# A nanobody against scallop Cytoglobin-1, one side chain at a time

Let's begin with the surface the binder covers. It belongs to Cytoglobin-1 from Pectinidae, the scallop family, and it is mostly helical, with a few loop residues at its edge. Hydrophobic, polar and charged side chains all lie within the nanobody's reach.

Here is the target: MGNVPGHCLGRNRNRLSSYLTPAEKIILRTTLELIKDDLHDLGVIVFVRFFETEPKLKRLFPKIVRVNENNELELEMDGEMLRKHGHNVMHTLGGAIENMEESDFMNTVIIAIGSTHVRRKVKGKMLYHLWPSLDYGLRDVLQERYTREVAAAWKKLFYYTINQMRRGMKASKFGINKATDV

And here is the starting nanobody: EVQLVESGGGVVQPGGSLRLSCAASGFTIEDYNMYWYRQAAGIERELIASILAVDITYYVDSVKGRFTISRDNSENTMYLQMNSLRAEDTGLYYCARNDFPLEDINLSGALKFGYWGQGTLVTVSS

Modelled complex:
């Protein structure tokens, strides 16, 4: 039994639209509108910062890093794969904001995204390590508009997304036992 | 060139069964999330089932327990087994693929389907 049976107590944490307050929804929609043309660049900022602050985690991204002449991991020169991954992260968060009223389908896709991380030796707790870098990138792009309330709303969205991804990671680890799961 | 070709539709009585196929070419089906949609007359297309990474499946409530989505990666084909069919299951059934593979998918891309089949008609009537 690898399911989320220990999930706390039915507080609508599995439905983004019920999890967020009306004020938080407005904040997220408003700030997304301000940055939507910058999501690609924001993704790059976030992941560059992430690898600066968590350099040992570069090994989890073999398509983005290479081994240089000093036997050190370093980012690919043109950054195409870095941009692609950052783009996907930011567009997942943006898509969640745009489609927060479609929680069931949205959750299914986020769960599937989570399941792809198991083969990369990513542990569920590691996903939270991205938050400081996302916080940094949002502050860099939004500047004085990045208030405490804005940061709190984005953190709430991020943790919701990570929690849904972890559901997919848990399911992927245990596989499906045909005899017991039918 | 990416192609999706549905087959297996037809006329069936209530309570009957059909198996739809979606033959894919131009890409490897196991690399992508795949979806079944249906469209009844006068209604927008609705998602009915999907098969995602590590064979994670999703079904809307109206078909859960009656329909089974699956795929055979060696034949590059997705299937929809439809049992206990009802009149309200009548419609044009489409398979669809996201623009990006599973490894590169994001939520915005998961809501955009650049590749659709032409559809196969299912009619459930007495």
């Amino acid at each position: 039994m690898g399911n989320v049976p220990g999930h706390c107590l039915g507080r609508n944490r599995n439905r983004l639209s019920s999890y967020l307050t009306p004020a938080e929804k407005i904040i997220l929609r408003t700030t997304l509108e301000l940055i939507k043309d910058d999501l690609h660049d924001l993704g790059v900022i976030v992941f560059v910062r992430f690898f600066e602050t968590e350099p040992k985690l570069k090994r989890l991204f073999p398509k983005i890093v290479r081994v240089n002449e000093n036997n050190e991991l370093e980012l690919e020169m043109d950054g195409e794969m870095l941009r692609k991954h950052g783009h996907n992260v930011m567009h997942t968060l943006g898509g969640a904001i745009e489609n927060m009223e479609e929680s069931d389908f949205m959750n299914t896709v986020i769960i599937a995204i989570g399941s792809t991380h198991v083969r990369r030796k990513v542990k569920g707790k590691m996903l939270y390590h991205l938050w400081p870098s996302l916080d940094y990138g949002l502050r860099d792009v939004l500047q004085e508009r990045y208030t405490r309330e804005v940061a709190a709303a984005w953190k709430k969205l991020f943790y919701y997304t990570i929690n849904q991804m972890r559901r997919g990671m848990k399911a992927s680890k245990f596989g499906i036992n045909k005899a017991t799961d039918v | 060139e990416v192609q999706l070709v549905e087959s297996g539709g037809g006329v069936v009585q209530p309570g009957g069964s059909l198996r739809l196929s979606c033959a894919a070419s131009g890409f490897t089906i196991e690399d992508y999330n795949m979806y079944w949609y249906r469209q009844a007359a006068g209604i927008e297309r609705e998602l009915i089932a999907s098969i995602l990474a590590v064979d994670i499946t999703y079904y809307v409530d109206s078909v859960k327990g009656r329909f089974t989505i699956s795929r055979d990666n060696s034949e590059n084909t997705m299937y929809l087994q439809m049992n206990s069919l009802r009149a309200e299951d009548t419609g044009l059934y489409y398979c669809a693929r996201n623009d990006f593979p599973l490894e590169d998918i994001n939520l915005s891309g998961a809501l955009k389907f650049g590749y659709w089949g032409q559809g196969t008609l299912v009619t459930v009537s007495s």

Every structure and binding outcome we discuss comes from computation, and none has been measured. Residues are numbered sequentially along each chain, without an antibody numbering scheme. Each step makes one replacement in the working design, the best nanobody so far.

## Step 1: p.Asn106Ser

The predicted binding call for p.Asn106Ser is a loss. In the binder's CDR3 loop, Asn106 hydrogen-bonds to target Asn88 and rests against both that residue and His91. With serine, the complex cannot be modelled with confidence. The shorter side chain may give up a bond that this version of the loop relies on, so we keep asparagine.

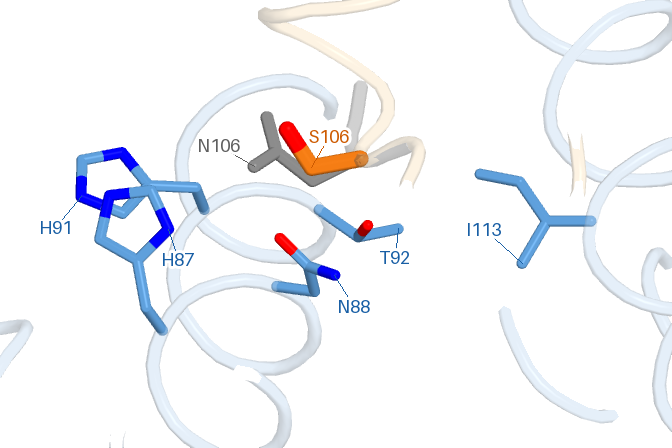
Here is p.Asn106Ser, with the old side chain in gray, the new one in orange, and target residues including Asn88 and His91 in blue. Only one of the repeated predictions is pictured each time, with dashes for its possible hydrogen bonds; a bond that most other predictions lack is treated as absent in the text.

## Step 2: p.Tyr58Arg

Relative to the working design, p.Tyr58Arg is predicted to strongly disfavor complex formation. Tyr58, in the binder's CDR2, lies against target Asp104 and Thr108, and the arginine variant finds no reliable placement. You might expect arginine to pair with that aspartate, but the site seems to prefer a broad, flat ring. Tyrosine stays.

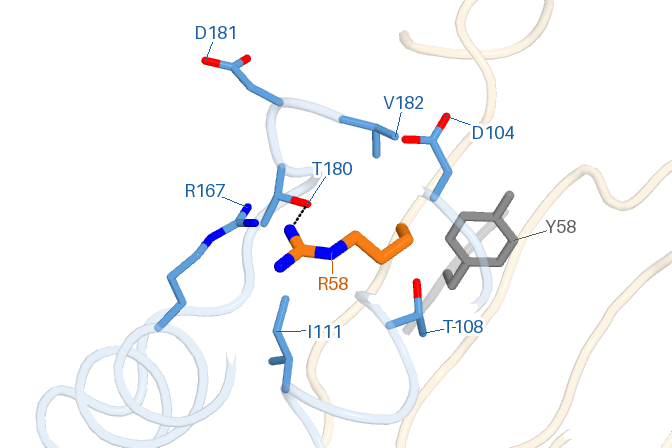
We see p.Tyr58Arg among target residues including Asp104, Thr108 and Arg167.

## Step 3: p.Ile105Pro

Looking at p.Ile105Pro, the computed binding verdict is strongly unfavorable. The binder's Ile105 makes a hydrophobic contact from CDR3 to target Ile113; with proline, the arrangement of the complex becomes uncertain. Proline has less reach and restricts the backbone, and either could disturb the loop. We keep isoleucine.

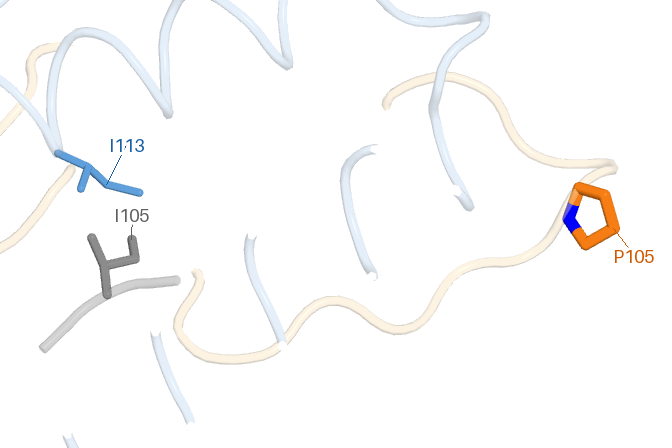
The p.Ile105Pro variant is laid onto the earlier design's pose beside target Ile113.

## Step 4: p.Ile56Asp

For p.Ile56Asp, the predicted call is a large loss of binding. Ile56, in CDR2, only grazes target Ile111, Ala112 and Ser115, yet aspartate leaves us without a trustworthy model of the complex. A charge is probably costly beside this largely nonpolar patch, even where contact is light. The working design is unchanged.

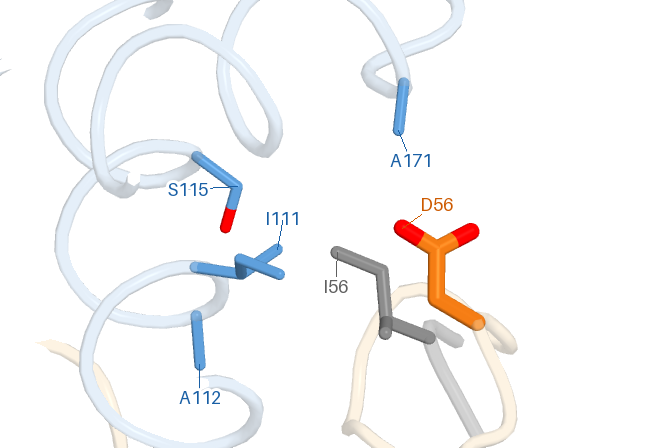
This view shows p.Ile56Asp with target Ile111, Ala112, Ser115 and Ala171.

## Step 5: p.Val54Gln

In the prediction, p.Val54Gln seems to leave complex formation about where it was. Val54 of CDR2 touches target Ser172, and the longer glutamine reaches Ser115 as well. Elsewhere, binder Leu52 picks up target Val109 and binder Ala53 picks up target Ala112, while binder Leu111 loses target Asn99. The contacts shift without a clear benefit, so we stay with valine.

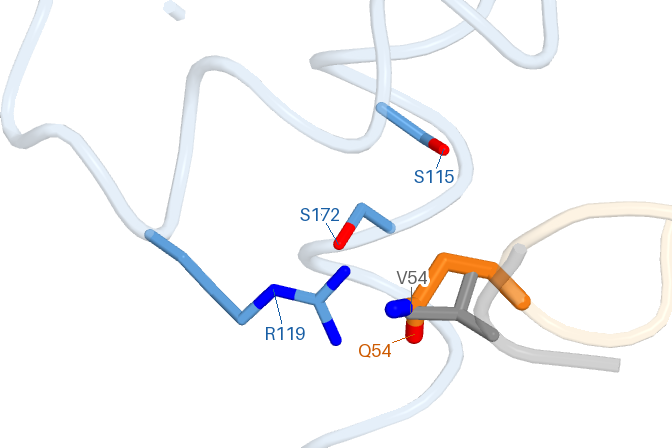
Target Ser115, Arg119 and Ser172 are drawn around p.Val54Gln.

## Step 6: p.Leu102Ala

For p.Leu102Ala, the predicted binding verdict is favorable. Leu102, in CDR3, just brushes target Thr116, and alanine has no consistent target contact at all, so the contacts don't explain the gain. Perhaps a smaller side chain lets the loop settle more easily. Ala102 enters the working design.

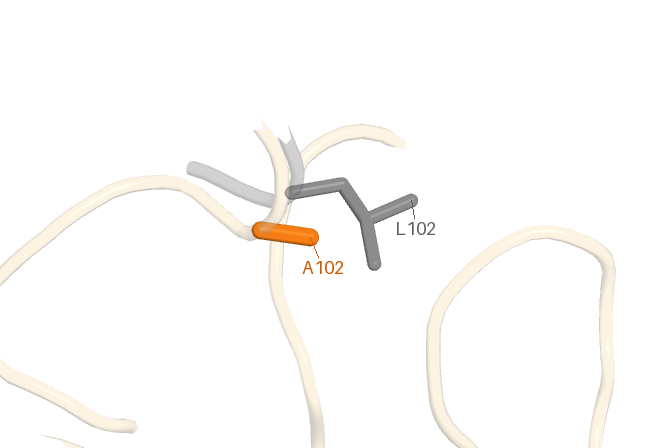
Here p.Leu102Ala appears with no target residue close enough to draw.

## Step 7: p.Tyr58Pro

The computed binding call for p.Tyr58Pro is a large loss. The binder's tyrosine now lies against target Phe105 as well as Asp104 and Thr108, whereas the proline variant cannot be placed reliably. Proline may distort the backbone, but since arginine also fares badly, the simplest inference is that the aromatic ring matters. We retain it.

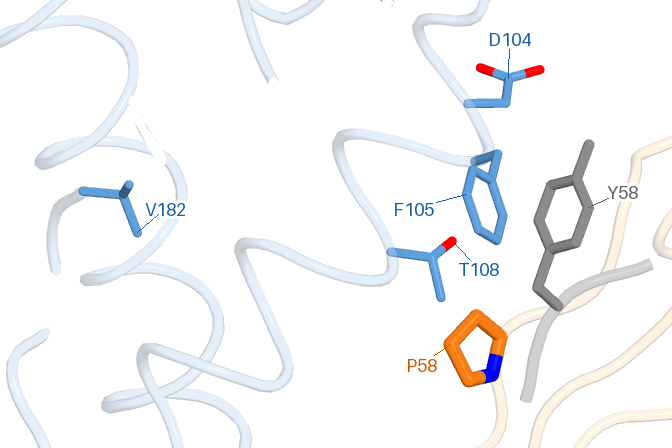
We see p.Tyr58Pro with target Asp104, Phe105, Thr108 and Val182.

## Step 8: p.Asp104Arg

Compared with the working design, p.Asp104Arg is expected to strongly disfavor complex formation. This is the binder's own Asp104, in CDR3. It packs against target Lys84, forms a salt bridge with it, and makes a backbone hydrogen bond to target Asn88. Arginine yields no dependable bound structure, plausibly because it sets one positive charge against another. Aspartate stays.

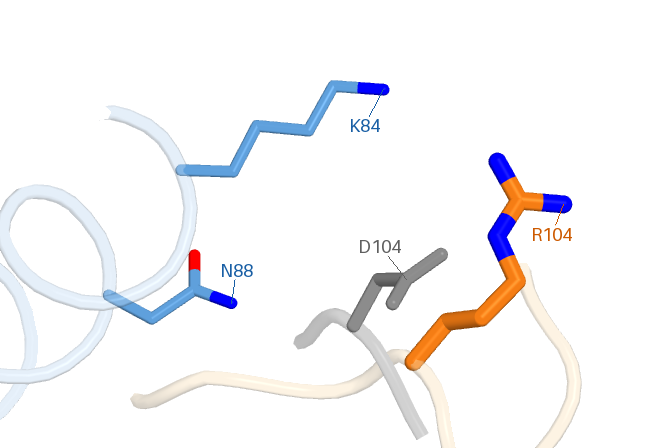
Target Lys84 and Asn88 are shown beside p.Asp104Arg.

## Step 9: p.Gly109Gln

Turning to p.Gly109Gln, the modelled binding verdict is favorable. The binder's Gly109, in CDR3, has no lasting contact with the target, while glutamine lightly touches target His87 and Asn88. An amide suits those polar neighbors, though such faint contact is a thin explanation; replacing a flexible glycine may also steady the loop. We carry Gln109 forward alongside Ala102.

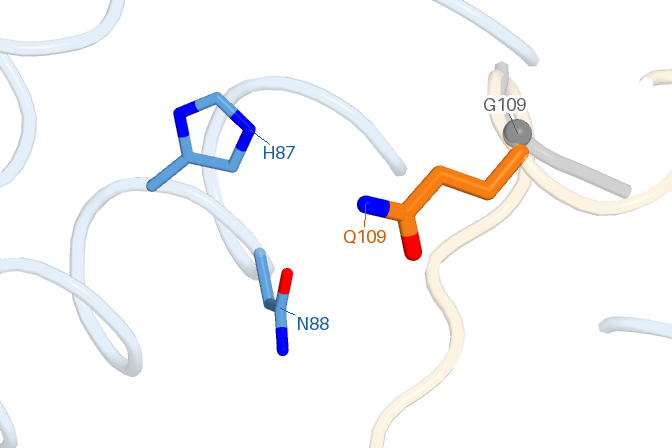
This close-up shows p.Gly109Gln with target His87 and Asn88.

## Step 10: p.Leu107Gln

The call for p.Leu107Gln is a large loss in predicted binding. Leu107 of CDR3 nestles among target Thr92, Gly95, Ala96, Met106, Val109 and Ile110, and its backbone hydrogen-bonds to Thr92. With glutamine, no convincing complex emerges. This mostly hydrophobic pocket probably offers an amide too little in exchange for the water it sheds. We keep leucine.

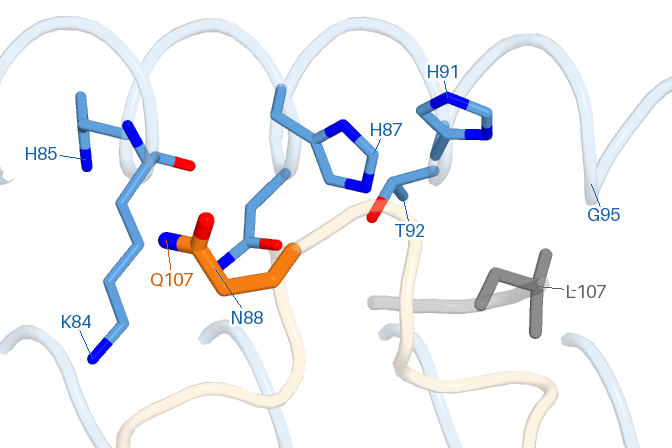
The p.Leu107Gln variant is laid onto the earlier design's pose, with target residues including His91, Thr92 and Gly95.

## Step 11: p.Leu107Asn

Against the working design, p.Leu107Asn is predicted to make complex formation much less favorable. Where leucine fills the target pocket, asparagine leaves the binder's position in doubt. It is close to leucine in size and branches at the same carbon, which points to polarity as the likely problem. Leucine remains.

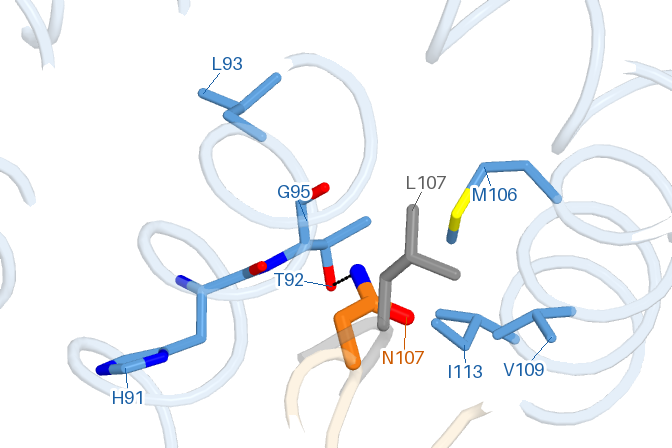
Here is p.Leu107Asn among target residues including Thr92, Met106 and Val109.

## Step 12: p.Leu107Arg

With p.Leu107Arg, the computed binding verdict is strongly unfavorable. Leucine's contacts with target Met106, Val109 and their neighbors give way to a model too uncertain to interpret. Arginine is long and charged, so it presumably suits neither the size nor the chemistry of the pocket. We set it aside.

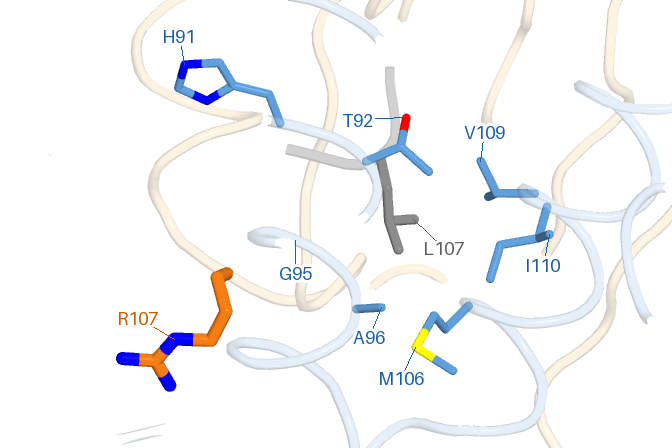
The p.Leu107Arg variant is overlaid on the earlier design's pose, with target residues including Ala96, Met106 and Ile110.

## Step 13: p.Asn106Ser

On the present working design, the predicted binding call for p.Asn106Ser is a gain. The binder's asparagine hydrogen-bonds to target Asn88 and lies against Asn88, His91 and Thr92. Serine keeps only the packing against Asn88 and His91, and binder Ala110 also loses its contact with target Val109. Those losses don't explain an improvement.

Remember that this same replacement is a predicted loss in step 1. The difference is that Ala102 and Gln109 are now present. One or both may support the loop so that it no longer needs asparagine's hydrogen bond, but we can't separate their roles. Ser106 joins the working design.

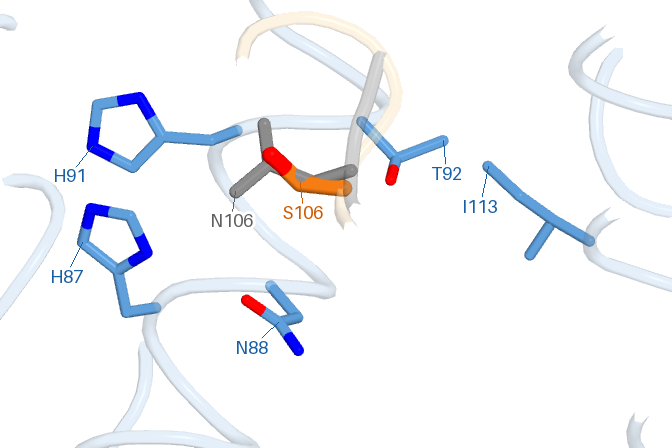
We see p.Asn106Ser with target His87, Asn88, His91, Thr92 and Ile113.

## Step 14: p.Leu107Ile

Relative to the working design, p.Leu107Ile is predicted to strongly disfavor complex formation. Isoleucine preserves the backbone hydrogen bond to target Thr92 and most of the pocket contacts, losing only target Val109. That is a small visible change for so large an effect. Isoleucine is similarly hydrophobic but branches nearer the backbone, which suggests that shape matters here too. We keep leucine.

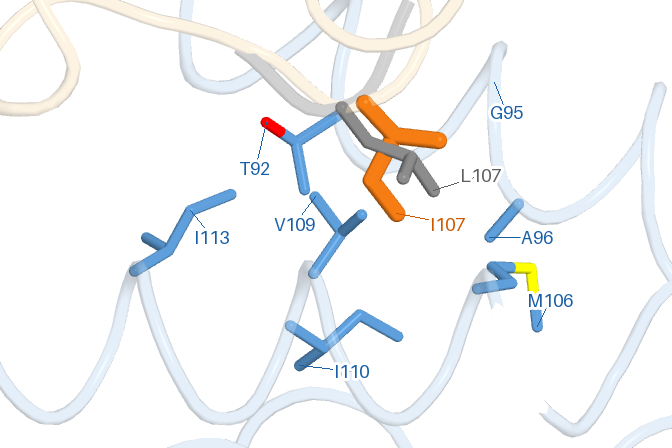
Target residues including Thr92, Met106, Val109 and Ile110 are drawn around p.Leu107Ile.

## Step 15: p.Leu107Ser

Looking at p.Leu107Ser, the modelled binding verdict is strongly unfavorable. Serine hydrogen-bonds to the backbone of target Thr92 and Ala96, but of leucine's packing partners only Thr92 remains. Binder Ala110 regains target Val109, while binder Ile56 loses target Ala112 and binder Ser108 loses its hydrogen bond to the backbone of target His91. The new polar bonds apparently cannot make up for an underfilled pocket, and leucine stays.

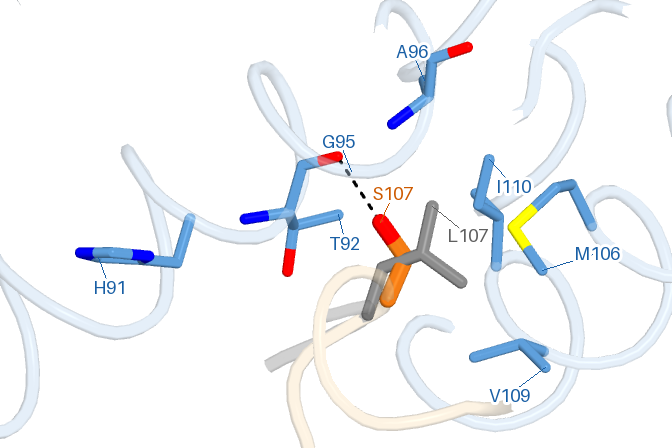
This view shows p.Leu107Ser with target residues including His91, Thr92 and Ala96.

## The design with p.Leu102Ala, p.Asn106Ser and p.Gly109Gln

The best design in the series carries these three CDR3 replacements. It is predicted to bind far better than the starting nanobody, and its interface is modelled with confidence.

Here is its sequence: EVQLVESGGGVVQPGGSLRLSCAASGFTIEDYNMYWYRQAAGIERELIASILAVDITYYVDSVKGRFTISRDNSENTMYLQMNSLRAEDTGLYYCARNDFPAEDISLSQALKFGYWGQGTLVTVSS

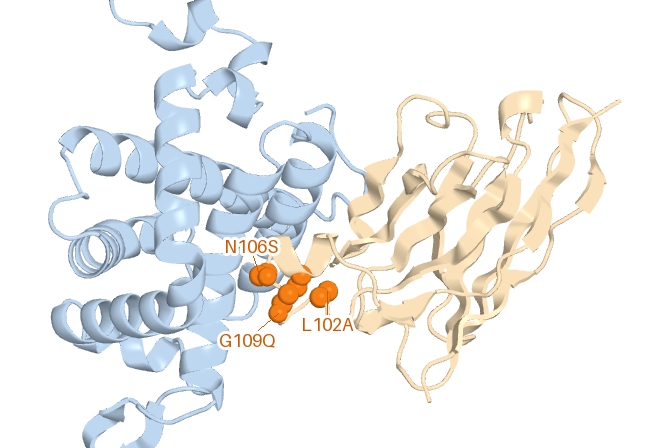
The whole complex shows the target in pale blue and the binder in pale orange, with the side chains that differ from the start as orange spheres.

## What this target wants from a binder

So what do the predictions favor? First, they favor leucine at binder position 107, in the pocket lined by target Met106, Val109 and Ile110. They also favor tyrosine at binder position 58, against target Phe105 and Thr108, and an acidic side chain at binder position 104, facing target Lys84. Nonpolar isoleucines appear to suit binder positions 56 and 105.

Around that core, binder Tyr35, Leu47 and Leu111 gather on target Phe105, and binder Glu103 forms salt bridges with target Arg119 and Arg120, although no step tests these positions. Within CDR3, the predictions favor a small alanine at 102, a polar glutamine at 109 and, with those two in place, serine at 106. A longer side chain at binder position 54 brings no clear advantage.

As for what to avoid in the binder, the predictions argue against a negative charge at 56, a positive one at 104, proline at 58 or 105, and arginine in place of the ring at 58. Above all, they argue against giving up Leu107, whether for a polar residue, a charged one, or even its own isomer, isoleucine.